# Fitting a nanobody to shikimate kinase

The surface this nanobody covers on a Gemmatimonadota shikimate kinase is a patchwork of helices and loops, where phenylalanines and leucines lie among charged side chains.

Target sequence: MGGVPCSGKLGRIRRRVTGERVSGPTGSPIVLVGLMAAGKTTVGRILAAGCGLPFIDLDHEIELESGMSATELFACKGESAFRDLEASVSLDLAPRSDVVVAVGGGWMDNSTARQAWPEARIVWLAVSPAVAALRIGSQTASRPLLEGVDAQPVLERLLALRLPAYAEAAYTVDTDLLGAEKTAAEIARLLGLRFSS

Starting nanobody: EVQLLESGGGLVQPGGSLRLSCAASGRLSNPDLMAWFRQAPGKERELVSEINIHGNKSYADSVKGRFTISRDNSKNTLYLQMNSLKPEDTAVYYCNAVTRLGNVLFEYWGQGTLVTVSS

All structures here are computed, and each replacement's effect is inferred from those predictions rather than measured. Every variant is built on the baseline, the best design so far, and compared with it. Residues are numbered sequentially along each chain, not by an antibody scheme.

## 1. Asparagine at position 32

Our model suggests that asparagine in place of Asp32, in the binder's CDR1 loop, greatly hinders recognition of the target. The aspartate rests against target Leu161 and forms a salt bridge with Arg162. Asparagine is similar in shape but neutral, and the variant finds no reliable pose, so the charge likely matters.

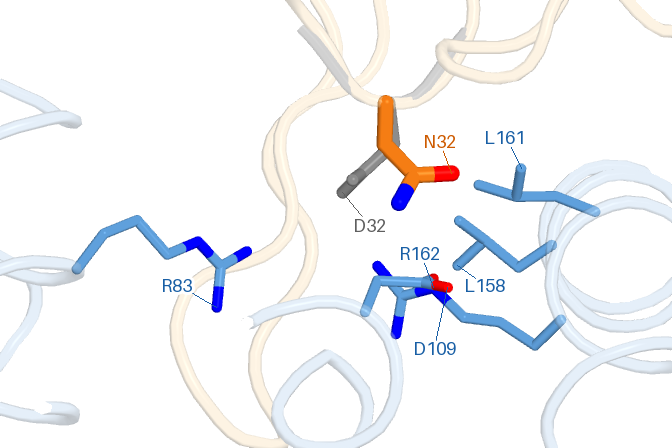
Asparagine (orange) in place of Asp32 (gray), laid onto the baseline pose near target Arg83, Leu161 and Arg162 (blue). In every panel, a dashed line is a polar contact in that particular model; the text counts only contacts that most of the models share.

## 2. Arginine at position 31

With arginine in place of Pro31, the nanobody is predicted to bind far less tightly. This CDR1 proline only grazes target Glu79, and the variant cannot be placed with confidence. The cost may come from losing proline's restraint on the loop backbone.

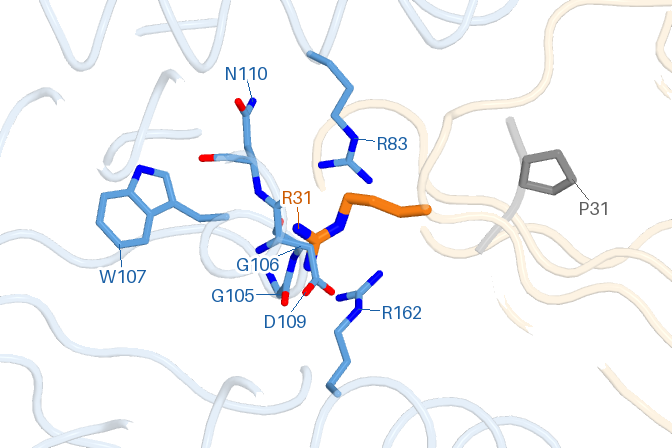
Arginine in place of Pro31, laid onto the baseline pose near target Arg83, Asp109 and Arg162.

## 3. Threonine at position 31

With threonine in place of Pro31, the complex is expected to form much less readily. Again no clear pose emerges, which the faint contact with target Glu79 hardly explains. That such different side chains both fare poorly points to proline itself.

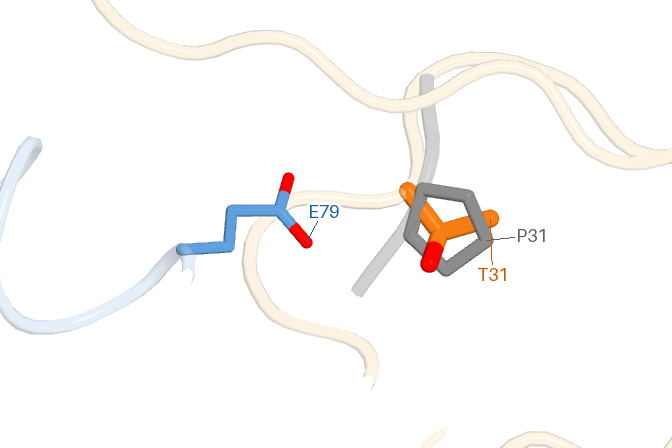
Threonine in place of Pro31, overlaid on the baseline pose beside target Glu79.

## 4. Valine at 27, isoleucine at 106

Valine in place of Arg27, together with isoleucine in place of Phe106, sharply impairs modelled recognition. In CDR1, Arg27 hydrogen-bonds to the backbone of target Ala75. In CDR3, Phe106 nestles against target Thr71, Phe74 and Leu145. The replacements remove a hydrogen-bonding group and an aromatic ring, but the new pose is uncertain and neither can be blamed alone.

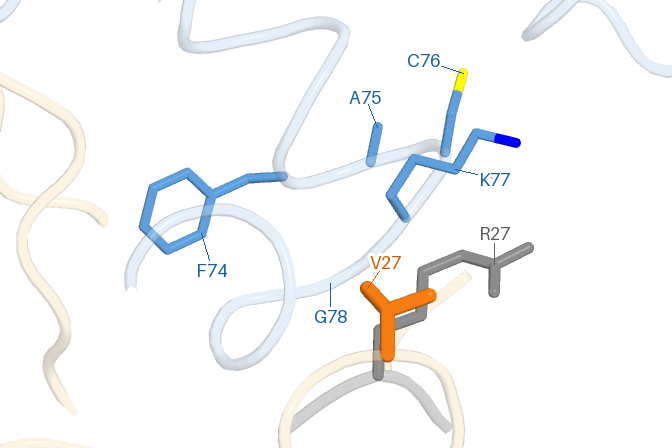
Valine in place of Arg27, with target Phe74, Ala75 and Gly78.

## 5. Lysine at 28, histidine at 107

Lysine in place of Leu28 and histidine in place of Glu107 leave predicted binding far weaker. Leu28 in CDR1 leans on target Phe74, while Glu107 in CDR3 pairs with target Arg157. Putting charge on a hydrophobic contact or removing the acid from a salt bridge could each explain why no convincing pose remains.

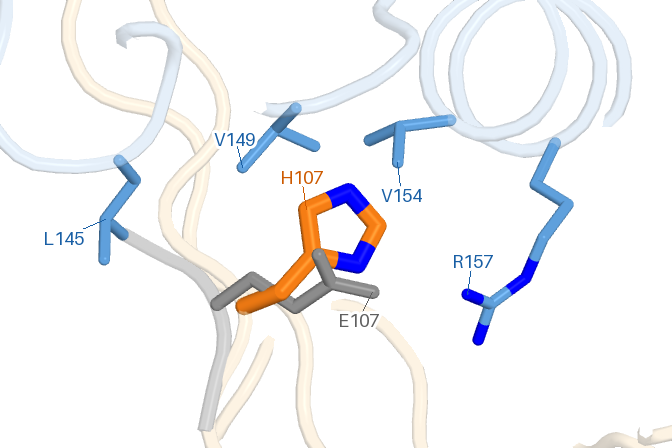
Histidine in place of Glu107, laid onto the baseline pose near target Val154 and Arg157.

## 6. Tyrosine at position 103

With tyrosine in place of Asn103, the modelled complex forms much less readily. This CDR3 asparagine merely brushes target Met36, Asp59 and Arg143. A large ring may not fit here, though the variant's placement is too uncertain to tell.

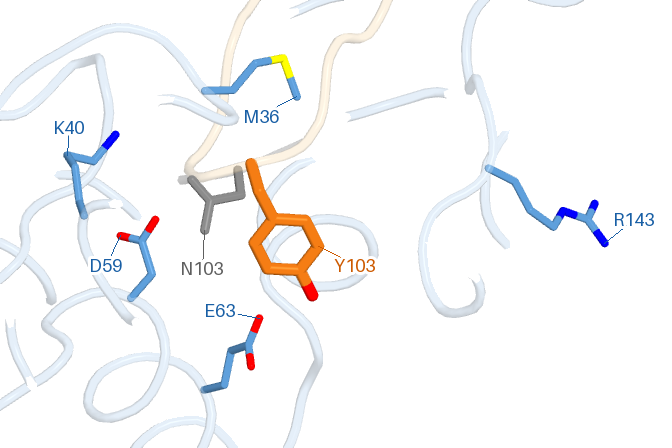
Tyrosine in place of Asn103, with target Met36, Asp59 and Arg143.

## 7. Threonine at position 32

Our model suggests that threonine in place of Asp32 severely hinders recognition. Like asparagine, threonine cannot keep the salt bridge to target Arg162 and yields no dependable pose. This strengthens the case for a negative charge here.

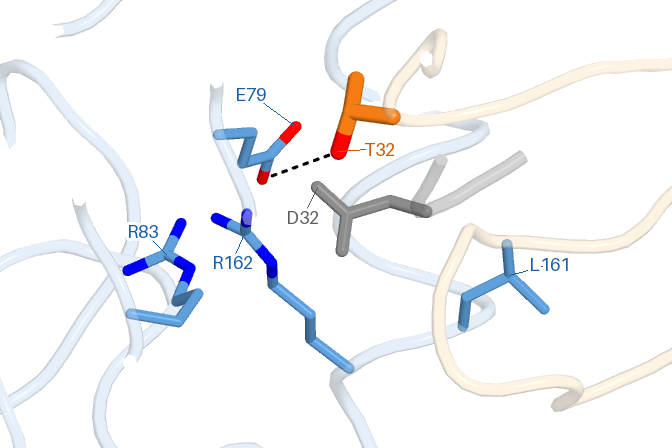
Threonine in place of Asp32, with target Arg83, Leu161 and Arg162.

## 8. Valine at position 102

Valine in place of Gly102 is expected to leave the nanobody binding far less tightly. The CDR3 glycine lightly touches target Asp59, Phe82 and Gly105, while valine's contacts cannot be assigned. A branched side chain may crowd the site or resist a bend that glycine allows.

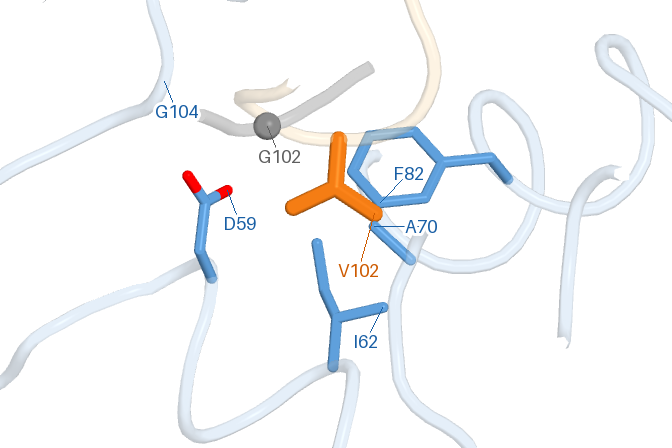
Valine in place of Gly102, overlaid on the baseline pose near target Asp59, Phe82 and Gly104.

## 9. Leucine at position 103

With leucine in place of Asn103, the complex is predicted to form far less readily. Light contact with target Met36, Asp59 and Arg143 gives way to an unresolved pose. A purely hydrophobic side chain may be a poor match for the charged neighbours.

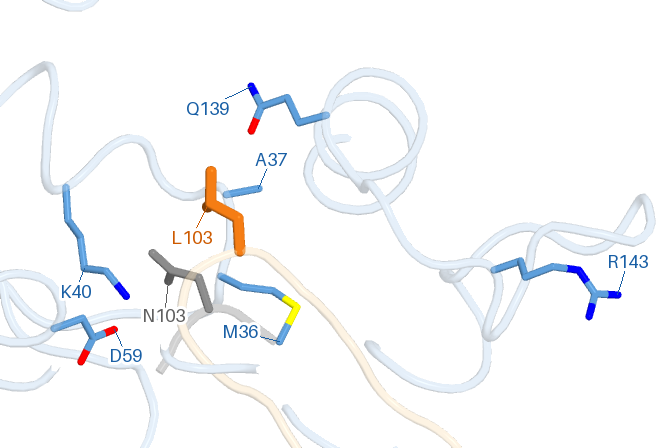
Leucine in place of Asn103, with target Met36, Lys40, Asp59 and Arg143.

## 10. Proline at 27, histidine at 103

Our model suggests that proline in place of Arg27, combined with histidine in place of Asn103, enhances recognition. Position 27 trades its contacts with target Ala75, Cys76 and Gly78 for packing against Phe74, an aromatic partner well suited to proline's ring. His103 still only skims the target, now including Glu63, and binder Arg100 loses contact with target Leu35.

Proline may stiffen CDR1, and histidine may suit the polar surroundings better than leucine or the larger tyrosine, but their contributions cannot be separated. Both enter the baseline.

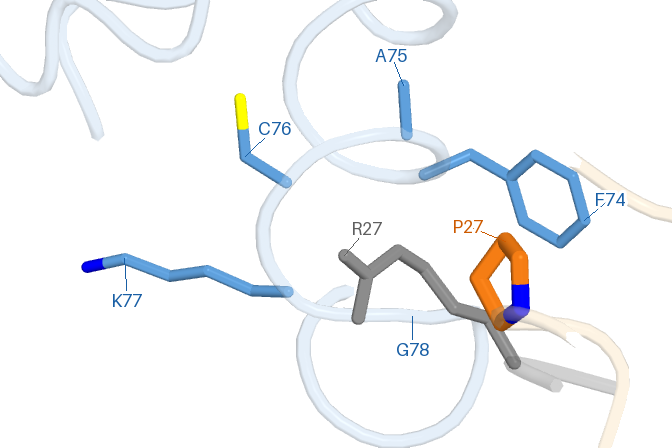
Proline in place of Arg27, with target Phe74, Ala75 and Gly78.

## 11. Tyrosine at position 101

Tyrosine in place of Leu101 makes predicted binding much weaker. The CDR3 leucine tucks against target Phe74, Glu79 and Phe82. Tyrosine gives no trustworthy pose, perhaps because its longer, rigid side chain overfills that space, despite the aromatic company.

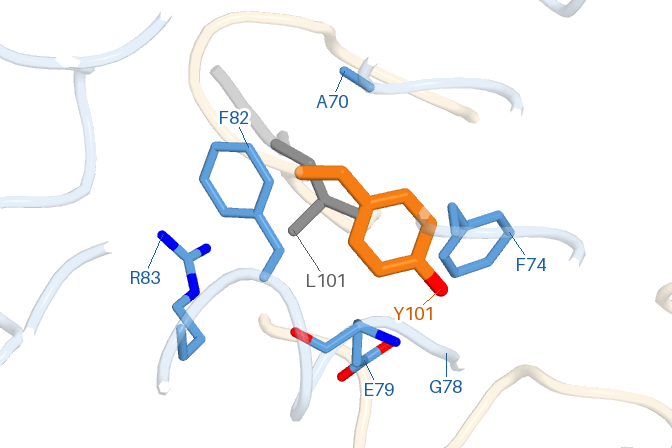
Tyrosine in place of Leu101, laid onto the baseline pose near target Phe74, Glu79 and Phe82.

## 12. Tryptophan at 33, leucine at 52

With tryptophan in place of Leu33 and leucine in place of Asn52, the modelled complex forms far less readily. Leu33 in CDR1 lies along a target helix at Arg157, Leu158 and Leu161, and Asn52 in CDR2 also meets Leu161. Extra bulk could disrupt this fit, but the pose is unclear and neither replacement is tested alone.

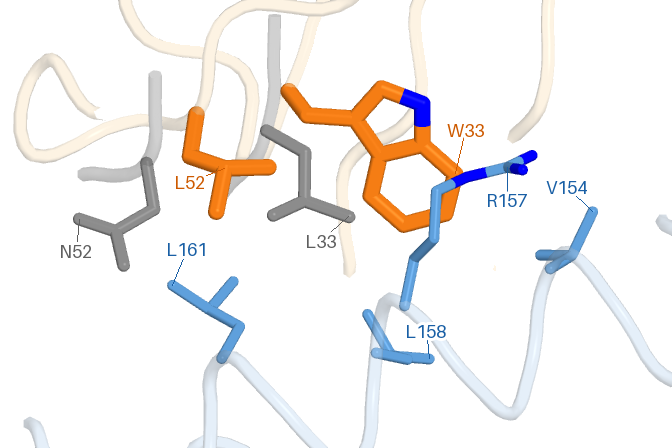
Tryptophan in place of Leu33 and leucine in place of Asn52, with target Arg157, Leu158 and Leu161.

## 13. Glutamate at position 100

Our model suggests that glutamate in place of Arg100 greatly enhances recognition. The CDR3 arginine holds a positive charge close to target Lys40, itself positive. Glutamate keeps the packing against target Met36 and the backbone hydrogen bond to Arg83, and adds a salt bridge with Arg162. Turning repulsion into attraction is the likely explanation.

Elsewhere, binder Pro27 gains a backbone hydrogen bond with target Glu79, and binder Thr99 settles against the same residue, while binder Leu105 leaves target Leu146. Glu100 joins the baseline.

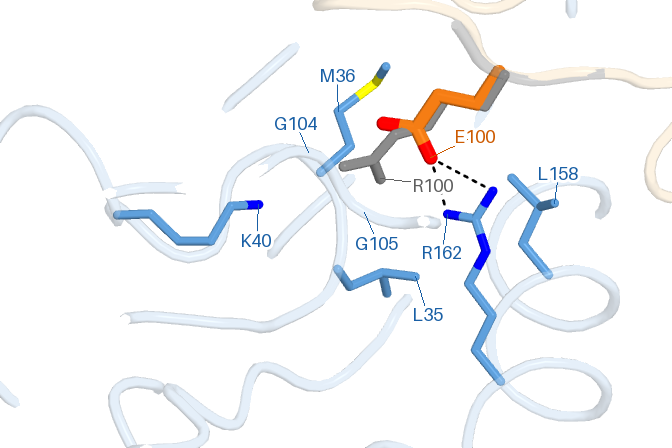
Glutamate in place of Arg100, with target Met36, Lys40 and Arg162.

## 14. Glycine at position 105

Glycine in place of Leu105 is predicted to leave the nanobody binding more tightly. The CDR3 leucine presses against target Met36, Leu145 and Val154, whereas glycine makes a backbone-to-backbone hydrogen bond with Leu145.

Its neighbours adjust too. The target's own Gly105 gains packing from binder Glu100 and a backbone hydrogen bond with binder Gly102. Binder His103 adds a backbone hydrogen bond to target Asp59, though binder Leu101 loses touch with target Glu79. Glycine's small size and flexibility may let the loop seat better, and the replacement is carried forward.

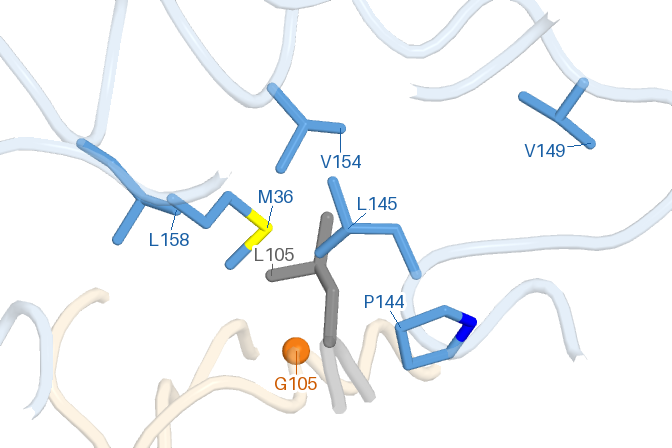
Glycine in place of Leu105, with target Met36, Leu145 and Val154.

## 15. Tyrosine at position 106

With tyrosine in place of Phe106, the complex is expected to form about as readily. The ring stays against target Phe74 but loses Thr71. Binder His103 gains a hydrogen bond to target Asp57, while binder Val104 slips off target Pro144. These shifts may cancel, and the baseline keeps phenylalanine.

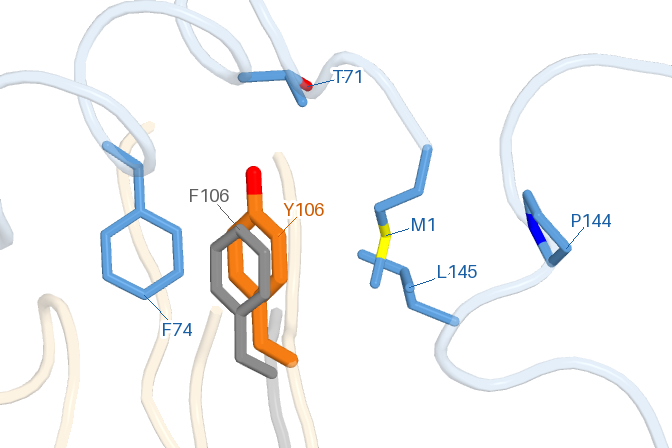
Tyrosine in place of Phe106, with target Thr71, Phe74 and Pro144.

## What this target wants from a binder

The best design overall carries Pro27, Glu100, His103 and Gly105. It is predicted to be far better than the start, with a confidently modelled interface.

Final nanobody: EVQLLESGGGLVQPGGSLRLSCAASGPLSNPDLMAWFRQAPGKERELVSEINIHGNKSYADSVKGRFTISRDNSKNTLYLQMNSLKPEDTAVYYCNAVTELGHVGFEYWGQGTLVTVSS

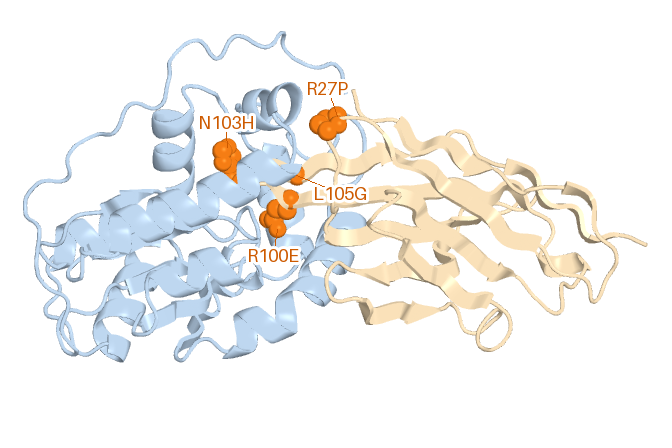
The final complex, with the target pale blue, the binder pale orange and side chains that differ from the start as orange spheres.

The predictions favor acidic side chains facing the target's arginines. Binder Asp32 pairs with target Arg83 and Arg162, binder Glu100 with Arg162, and binder Glu50 and Glu107 with Arg157.

They also favor closely fitted hydrophobic contacts. Binder Pro27, Leu28, Leu101, Phe106 and Tyr108 gather around target Phe74, with tyrosine also tolerated at 106. Binder Leu33 and Val98 cover the helix around target Leu158. Loop shape appears to matter as well: the favored binder has proline at 31 and glycines at 102 and 105, where the backbone itself bonds to the target.

In the binder, the predictions argue against neutralizing Asp32, keeping a positive charge at 100, replacing Pro31, enlarging Leu101 or Gly102, or putting leucine or tyrosine at 103. A position that makes little contact is not necessarily free to change.